The target is an Hsp20/alpha crystallin family protein, and the binder is an 85-residue minibinder.

Target sequence: MQEVKEKNRYITSPEVCSWADDESEIYKIEIQLPGVEKEEIKLKMHEDSFFVKGETTDTVYIGSFAICCPVKPEETKATYKQGLLKIEVPFKESEYKTVDVKIE

Starting binder sequence: NNNAAFGNAGPYVYMLIYFVEEGEESEEELERIIEFFFRNVSIEMAERYIEEFEKEIEKQPEKIKEKLYELLELQKRVLEKLKNQ

The predicted pose of the binder on its target:
């Protein structure tokens, strides 16, 4: 009995940069996935987190990330070019409560 | 904010449940992914990952609970392996 042995692949986190665009109220994320084909990318967006997985023949990029402020995941736009995944997702509107604090 | 992923159990738990729902990842690959996450956090945080994952199983459809419990046990085995290093 023999089975095809799969090559062990390195598992690592991709490099990620994210920031808020104050003018547009858009959360922007850029993820470097060198050598990953677009159809090998899995991206799931939630209100307060996202995860990404991208595979090559010798590497699995995987990362799971919290988002500090809630977003509208259904309005996510993602584009991929030359190993760079760009994501834009609007923030949800926040509700504030403001109270006076007594200092005792 | 490129390092937030390892400090929160929620994103990790959601990721594992998604993998079970999709069914595309082998058990061997899931073990390596779990080990990758556990090696990037403290033992205490990995224990929290496991605890929060277990709590989330109860909220899931019955049709995937058997697989989720199998994955729970896998996580426990990975953690014990890491504690013995």
């Amino acid at each position: 009995m023999q089975e095809v042995k799969e090559k062990n692949r390195y598992i690592t986190s991709p490099e990620v940069c994210s920031w808020a665009d104050d003018e547009s109220e858009i959360y922007k994320i850029e993820i470097q996935l060198p050598g990953v084909e677009k159809e090998e990318i899995k991206l799931k967006m939630h209100e307060d987190s996202f995860f990404v997985k991208g595979e090559t023949t010798d590497t699995v990029y995987i990362g799971s990330f919290a988002i500090c402020c809630p977003v509208k995941p259904e309005e996510t736009k993602a584009t991929y070019k030359q190993g760079l995944l760009k994501i834009e997702v609007p923030f949800k509107e926040s509700e504030y409560k403001t109270v006076d604090v007594k200092i005792e | 904010n490129n390092n937030a992923a390892f400090g929160n159990a929620g994103p990790y738990v959601y990721m594992l449940i998604y993998f079970v729902e999709e069914g595309e990842e082998s058990e061997e690959e899931l073990e390596r992914i779990i080990e990758f996450f556990f090696r990037n956090v403290s033992i205490e945080m990995a224990e929290r990952y496991i605890e929060e994952f277990e709590k989330e199983i109860e909220k899931q459809p019955e049709k995937i609970k058997e697989k989720l419990y199998e994955l729970l046990e896998l996580q426990k085995r990975v953690l014990e392996k890491l504690k013995n290093q």

No laboratory binding data support any outcome below; structures and affinities alike were computed, not measured.

The first candidate carried three edits: N2W, P11Y and E24D. In the parent, N2 in the N-terminal loop grazed the target's V16. P11, in helix 1, packed against the target's S49, S64, F65 and A66, and E24, in the loop after that helix, formed a salt bridge with the target's K42. The candidate was predicted to bind more weakly, so the parent stayed. Y11 kept only S49 and A66, W2 just brushed F65, and D24 lost K42. Aspartate is shorter than glutamate, which may be why that salt bridge disappeared.

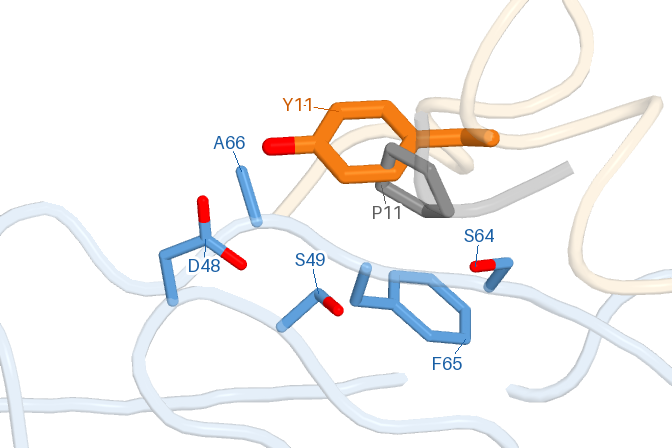
P11Y, with the old side chain in gray, the new one in orange and the target's D48, S49, S64, F65 and A66 in blue. These views use one predicted model apiece and draw its polar contacts as dashes; a bond that most other predictions lack is treated as absent in the text.

The next candidate combined G7N, G10R and Y14R. In the parent, neither glycine had a steady target contact, while Y14, in helix 1, packed on the target's H46. Predicted affinity increased, and this candidate became the new parent. R10 formed a salt bridge with the target's D48. R14 kept H46, formed its own salt bridge with D48 and hydrogen-bonded to S49; N7 touched nothing. Positive side chains beside a negative aspartate probably account for much of the gain.

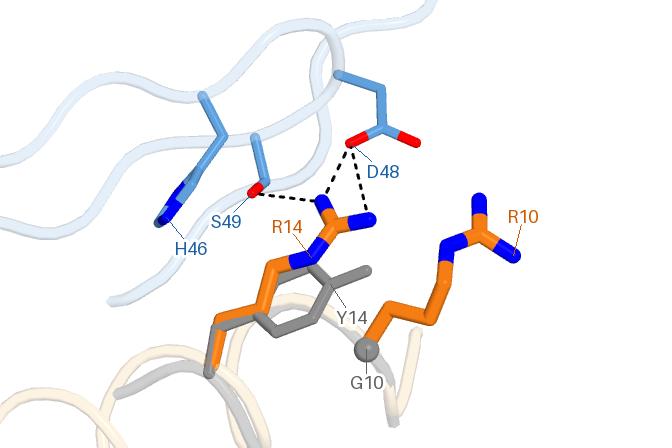
Y14R and G10R beside the target's H46, D48 and S49.

On that parent, a candidate brought in N3F, M15F and E22W. N3 had no steady contact. M15 packed on the target's F51 and I62, and E22, near the end of helix 1, both packed on and formed a salt bridge with K42. The candidate was predicted to bind much more weakly and was dropped. The model gave no trustworthy placement, so new contacts cannot be read from it. One likely cost is that tryptophan has no charge to pair with K42.

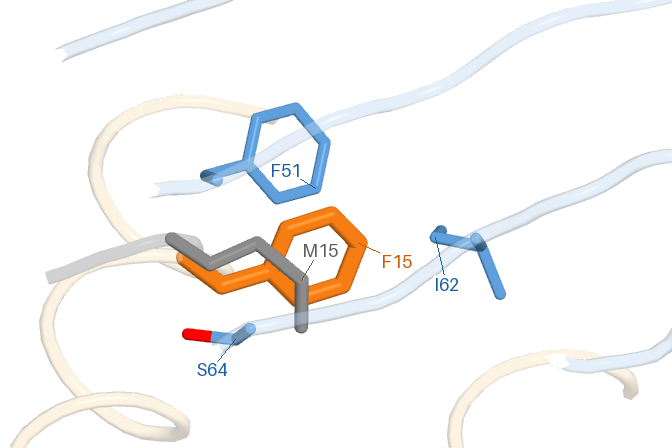
M15F beside the target's F51, I62 and S64.

Another candidate made the edits Y18H, R32K and F36D. Y18 packed on the target's K44 and F51. In helix 2, R32 hydrogen-bonded to the backbone of the target's R9 and packed on I11, while F36 packed on I11, T12, S13 and I62. Together the edits were expected to hurt badly, and the parent was kept. The binder shifted on the target. H18 only skimmed H46, K32 packed on I11, T12 and S13, and D36 kept just a hydrogen bond to S13. A charged aspartate probably suits the greasy surface of I11 and I62 poorly.

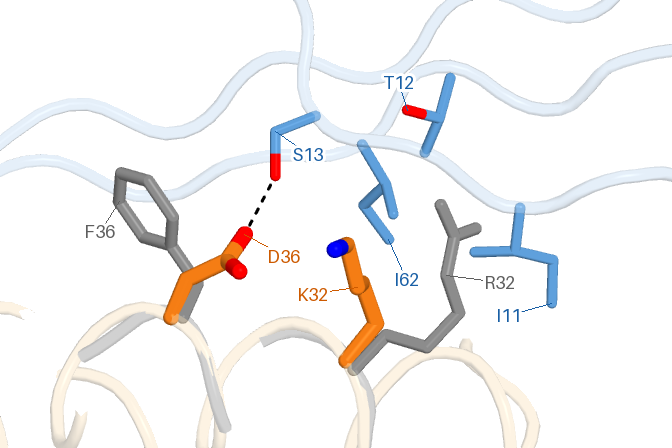
R32K and F36D, with the old binder laid onto the new pose, near the target's I11, T12, S13 and I62.

Three helix 1 edits came next: P11T, Y18K and E22N. They replaced the proline packed on S49, S64, F65 and A66, the tyrosine on K44 and F51, and the glutamate paired with K42. Predicted affinity fell sharply, leaving the parent in place. No reliable arrangement emerged, so the contacts offer no explanation. Still, K18 would put a positive charge where the parent's tyrosine had packed on the target's K44, a plausible source of repulsion.

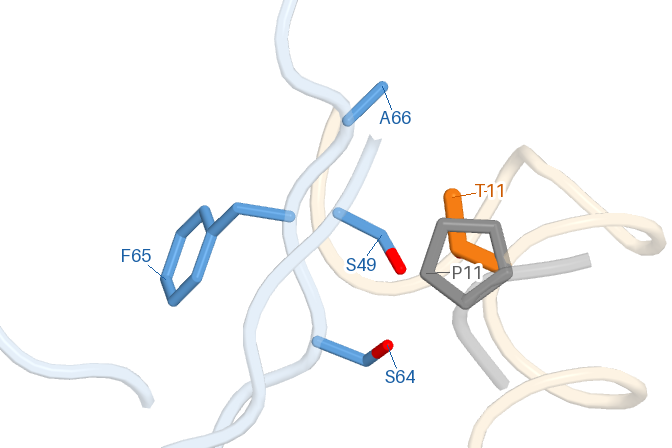
P11T beside the target's S49, S64, F65 and A66.

The edits F19Y, F36S and F37L all fell on phenylalanines. F19 packed on the target's F51, K53 and I62; F36 on I11, T12, S13 and I62; and F37 on I62 and S64. This candidate, too, was predicted to bind far more weakly than the parent, which was retained. Its interface could not be placed with confidence. Serine is small and polar, so losing the ring at 36 may have contributed, but the three edits cannot be separated.

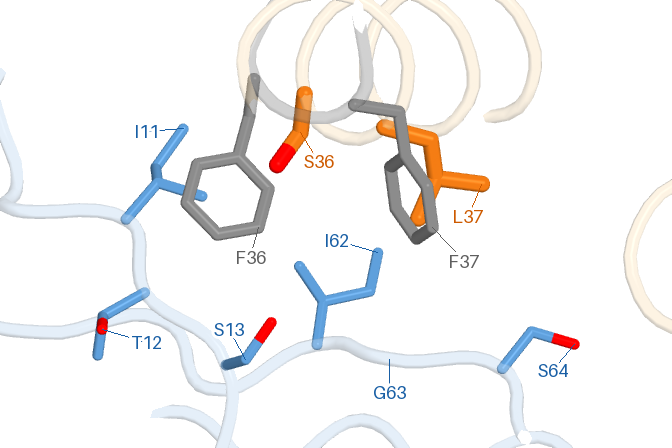
F36S and F37L beside the target's I11, T12, S13, I62, G63 and S64.

A candidate with P11Q, E29D and R32N followed. P11 had its usual four-residue contact, E29 in helix 2 formed a salt bridge with the target's K53 while sitting close to the like-charged E55, and R32 held the backbone of R9 and packed on I11. The combination was expected to hurt severely, and the parent survived. Q11 kept only S49, D29 paired with R9 instead of K53, and N32 just grazed I11. Less nonpolar cover over F65 and A66 may be part of the reason.

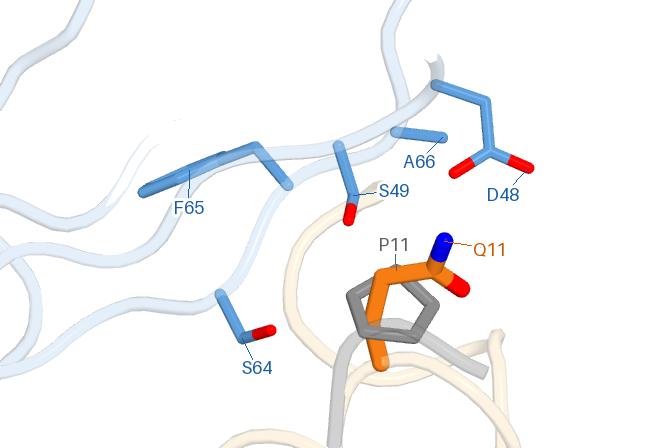
P11Q beside the target's D48, S49, S64, F65 and A66.

F6T and R14I were then tried together. F6, in the N-terminal loop, brushed the target's S13, while R14 packed on H46, paired with D48 and hydrogen-bonded to S49. Predicted affinity was essentially unchanged, and the parent was not replaced. I14 still packed on H46 but lost D48 and S49, and T6 had no steady contact. R10 gained packing on D48, which may have offset the loss of the charged partner at 14.

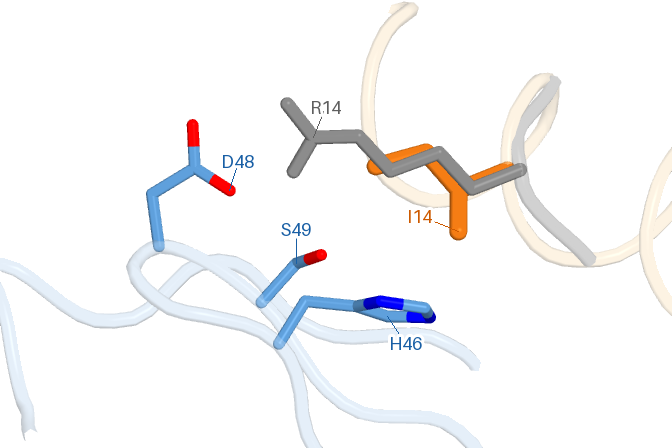
R14I beside the target's H46, D48 and S49.

The following candidate carried R14Y, M15L and F36A. These positions had supplied the contacts with H46, D48 and S49, with F51 and I62, and with I11, T12, S13 and I62, respectively. It was predicted to bind much more weakly, and the parent held. With no dependable placement, its contacts explain nothing directly. Alanine is far smaller than phenylalanine, however, so a poorly filled site at 36 is a reasonable suspicion.

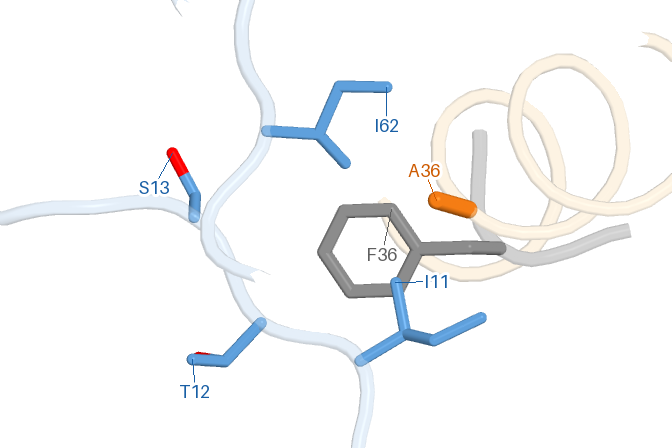
F36A beside the target's I11, T12, S13 and I62.

F6A, E22R and F36S were combined next, changing a loop residue that skimmed S13, the partner of K42, and the phenylalanine on I11, T12, S13 and I62. Predicted affinity decreased by a large margin, so the parent went forward unchanged. R22 and A6 had no steady contacts, S36 only brushed I11, and the binder's A5 lost its packing on F65. Arginine and the target's K42 are both positive, so repulsion probably replaced attraction there.

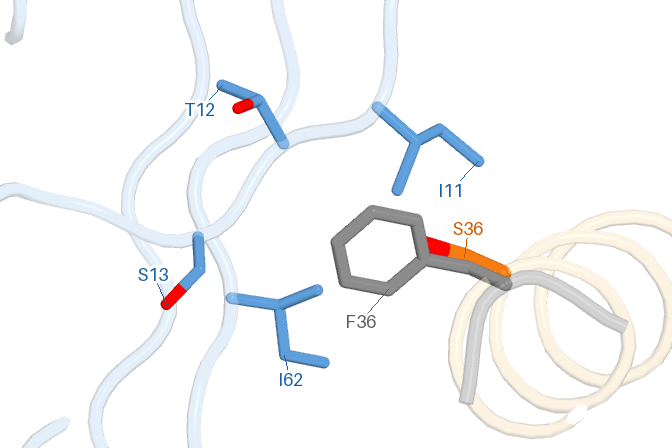
F36S beside the target's I11, T12, S13 and I62.

Two acids facing the target's K42 changed in the edits E22I and E24A. E22 had both packed on this lysine and formed a salt bridge with it; E24 had formed a salt bridge only. The candidate was predicted to bind more weakly, and the parent remained. I22 still packed on K42, but A24 reached nothing, and the neighboring E25 also lost its salt bridge with K42. P11 gained a backbone hydrogen bond to S64. The loss of negative charge around a lysine likely mattered most.

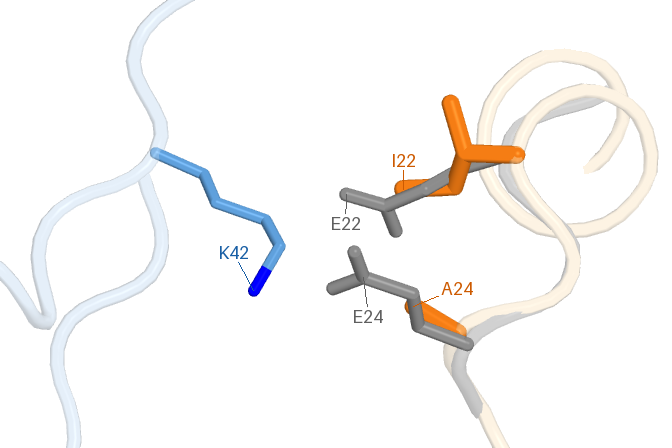
E22I and E24A beside the target's K42.

M15L, E22Y and F37I formed another trio. M15 packed on F51 and I62, E22 held K42, and F37 packed on I62 and S64. The result was predicted to be far weaker binding, and the parent was left as it was. L15 packed well, on F51, I62 and S64, but Y22 only skimmed K44 and I37 had no steady contact. E25 and E29 also lost salt bridges with K42 and K53. The missing charge at 22 may have contributed.

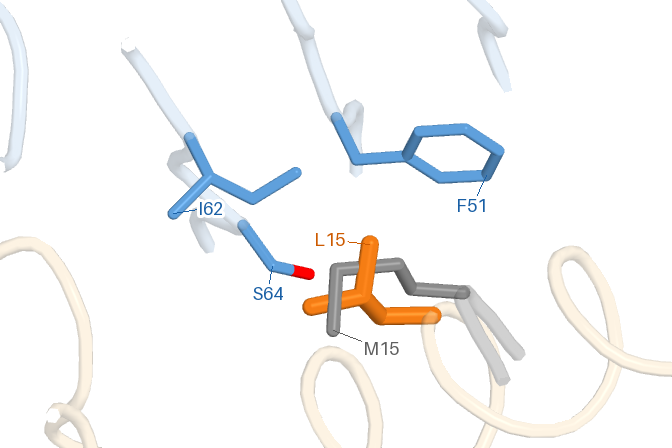
M15L beside the target's F51, I62 and S64.

Next came E25Y and F36L. E25, in the loop between helices 1 and 2, formed salt bridges with the target's K42 and K53, and F36 packed on I11, T12, S13 and I62. The pair was expected to hurt greatly; the parent was kept. Y25 packed on and hydrogen-bonded to K53, but L36 retained only T12. Contacts from M15 to I62, and from F19 and E29 to K53, also vanished. Leucine is greasy but lacks the flat ring, which may be why it covered less.

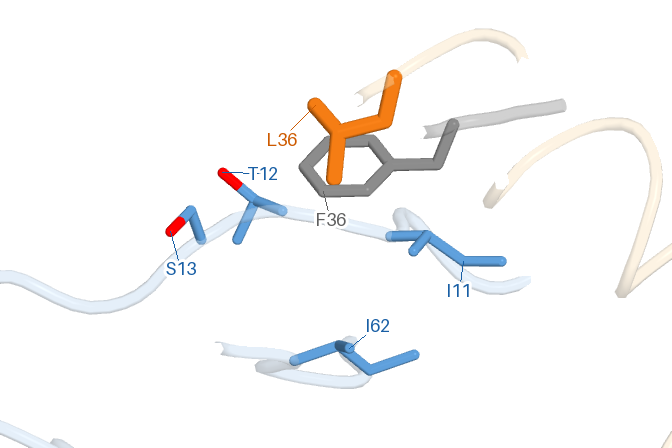
F36L beside the target's I11, T12, S13 and I62.

A candidate with N3Y, R14Y and E29N altered a loop residue without steady contacts, the arginine on H46, D48 and S49, and the glutamate paired with K53 near E55. Predicted affinity decreased, though less drastically than in the preceding candidate, and the parent stood. Y3 grazed S18, Y14 kept H46 alone, and N29 touched nothing steadily. Two uncharged replacements gave up salt bridges with D48 and K53, a likely part of the cost.

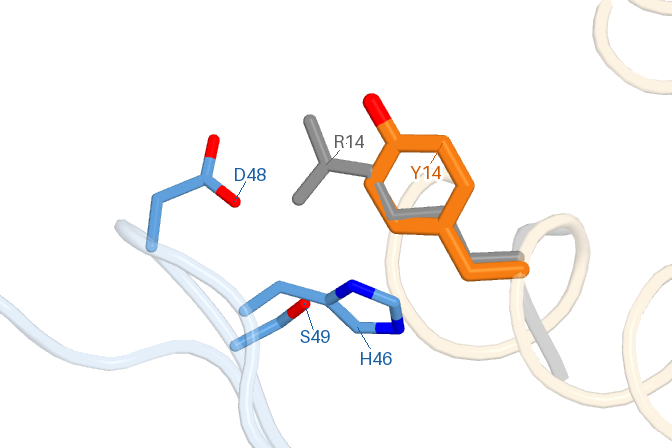
R14Y beside the target's H46, D48 and S49.

The edits Y12F and A46Q lay largely outside the interface. Y12, in helix 1, only grazed the target's S64, and A46, in helix 3, had no steady contact. This candidate was predicted to bind more tightly and became the parent. F12 still just grazed S64, and Q46 touched nothing. Elsewhere, P11 gained a backbone hydrogen bond to S64 and E22 a salt bridge with K44, while F19 lost K53. The edited residues' own contacts do not explain the gain.

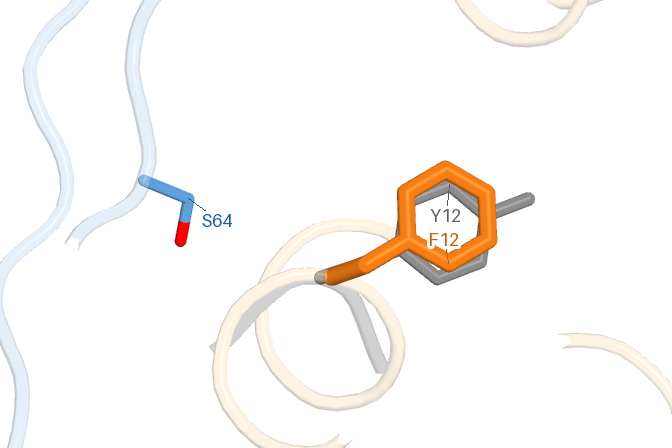
Y12F beside the target's S64.

On this new parent, N2I and F36V were introduced. N2 skimmed the target's V16, and F36 packed on I11, T12, S13 and I62. The candidate was predicted to bind much more weakly and was not carried forward. V36 packed on I11 alone, and I2 brushed F65. Valine is nonpolar but much smaller than phenylalanine, so it probably left most of this patch uncovered.

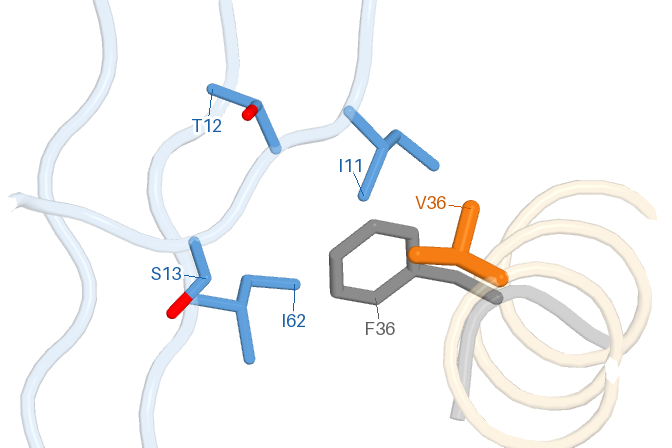
F36V beside the target's I11, T12, S13 and I62.

Then came E24Y, E29G and R32Q. E24 formed a salt bridge with K42; E29 paired with K53 but sat near the like-charged E55; R32 held the backbone of R9 and packed on N8 and I11. Predicted affinity increased, and the candidate became the parent. Y24 packed on K42 and F51, G29 had no steady contact, and Q32 only grazed E6, K7 and I11. E22 lost its salt bridge with K42, while F19 and E25 packed on K53. The aromatic contact with F51 may have helped, although the three edits were not tested apart.

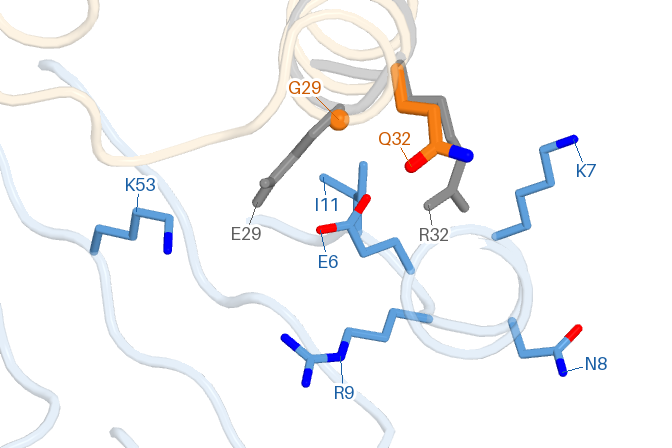
R32Q and E29G beside the target's E6, K7, N8, R9, I11 and K53.

F6Y, R10D and E28Q were tested on that parent. F6 brushed S13, R10 formed its salt bridge with D48, and E28, in helix 2, skimmed E6. The candidate was predicted to bind far more weakly, and the parent was retained. D10 and Q28 had no steady contacts, Y6 only grazed D48, and E22 lost K44. Placing a negative residue near the target's negative D48 probably caused repulsion.

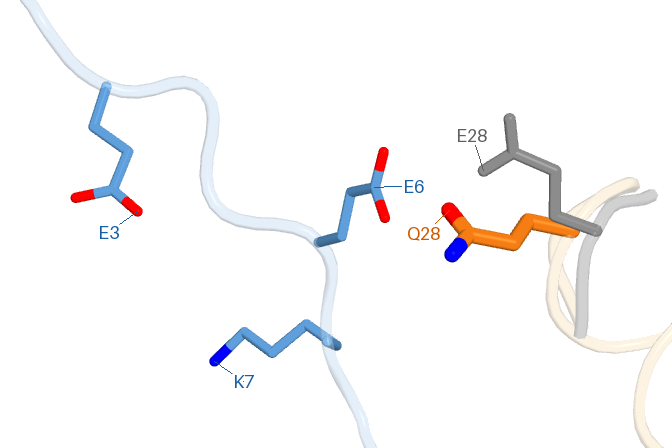
E28Q beside the target's E3, E6 and K7.

Another candidate changed the N-terminal loop through N1R, A5Q and N8D. N1 hydrogen-bonded to S13, A5 packed on F65, and N8 skimmed A66. It was predicted to bind more weakly, so the parent was unchanged. R1 lost S13, yet Q5 hydrogen-bonded to S13 and still packed on F65, and D8 packed on A66. Farther away, E22 lost K44 and Y24 lost F51. The local contacts alone do not account for the decline.

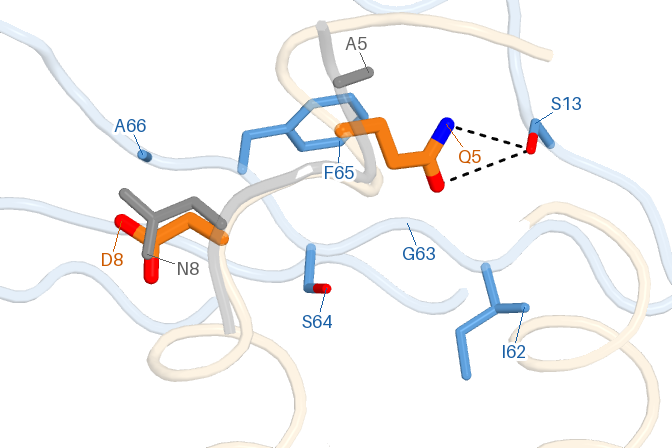
A5Q and N8D beside the target's S13, I62, G63, S64, F65 and A66.

The overall best was therefore the candidate with E24Y, E29G and R32Q, which also carried G7N, G10R, Y14R, Y12F and A46Q. It was predicted to bind far more tightly than the starting design.

Final binder sequence: NNNAAFNNARPFVRMLIYFVEEGYESEEGLEQIIEFFFRNVSIEMQERYIEEFEKEIEKQPEKIKEKLYELLELQKRVLEKLKNQ

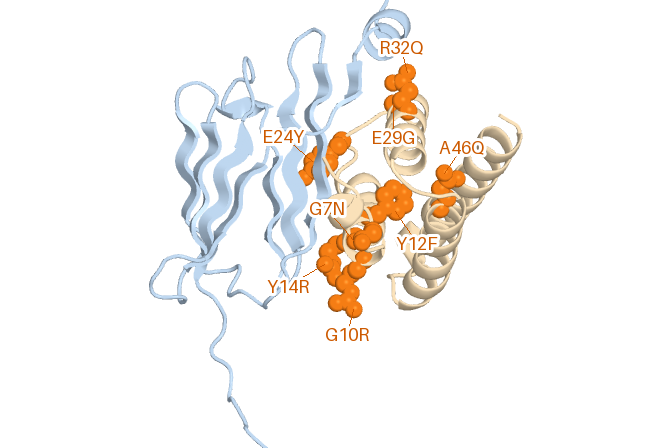
The whole final complex, with the target in pale blue, the binder in pale orange and the side chains that differ from the start as orange spheres.

The predictions favor a binder with a greasy core and well-placed charges around it. Position 36 gives the most consistent lesson: phenylalanine covered the target's I11, T12 and I62, and every candidate that replaced it, whether with a smaller nonpolar residue or a polar or charged one, was predicted to be much weaker. Other edits were always present, so the size of its own effect is uncertain. M15, Y18, F19 and F37 complete the nonpolar surface over F51, I62 and the chain of K44; their replacements also fared badly, but only in combinations. P11 is best left as proline against S49, S64, F65 and A66, with the same caution.

Near the target's D48, positive side chains at 10 and 14 are favored, and a negative one at 10 is best avoided. Position 14 has some latitude, since isoleucine there, alongside F6T, left the prediction about level while R10 remained. Around K42, K44 and K53, acids at 22 and 25 fit the charge, and arginine at 22 does not. Position 24 can instead use tyrosine to pack on K42 and F51. Positions 29 and 32 tolerated losing their charges in the best design, so not every salt bridge seems essential. Extra acids close to E55 offer little obvious benefit. Finally, the gain with Y12F and A46Q is a reminder that a predicted improvement need not come with a visible new contact at the edited residue.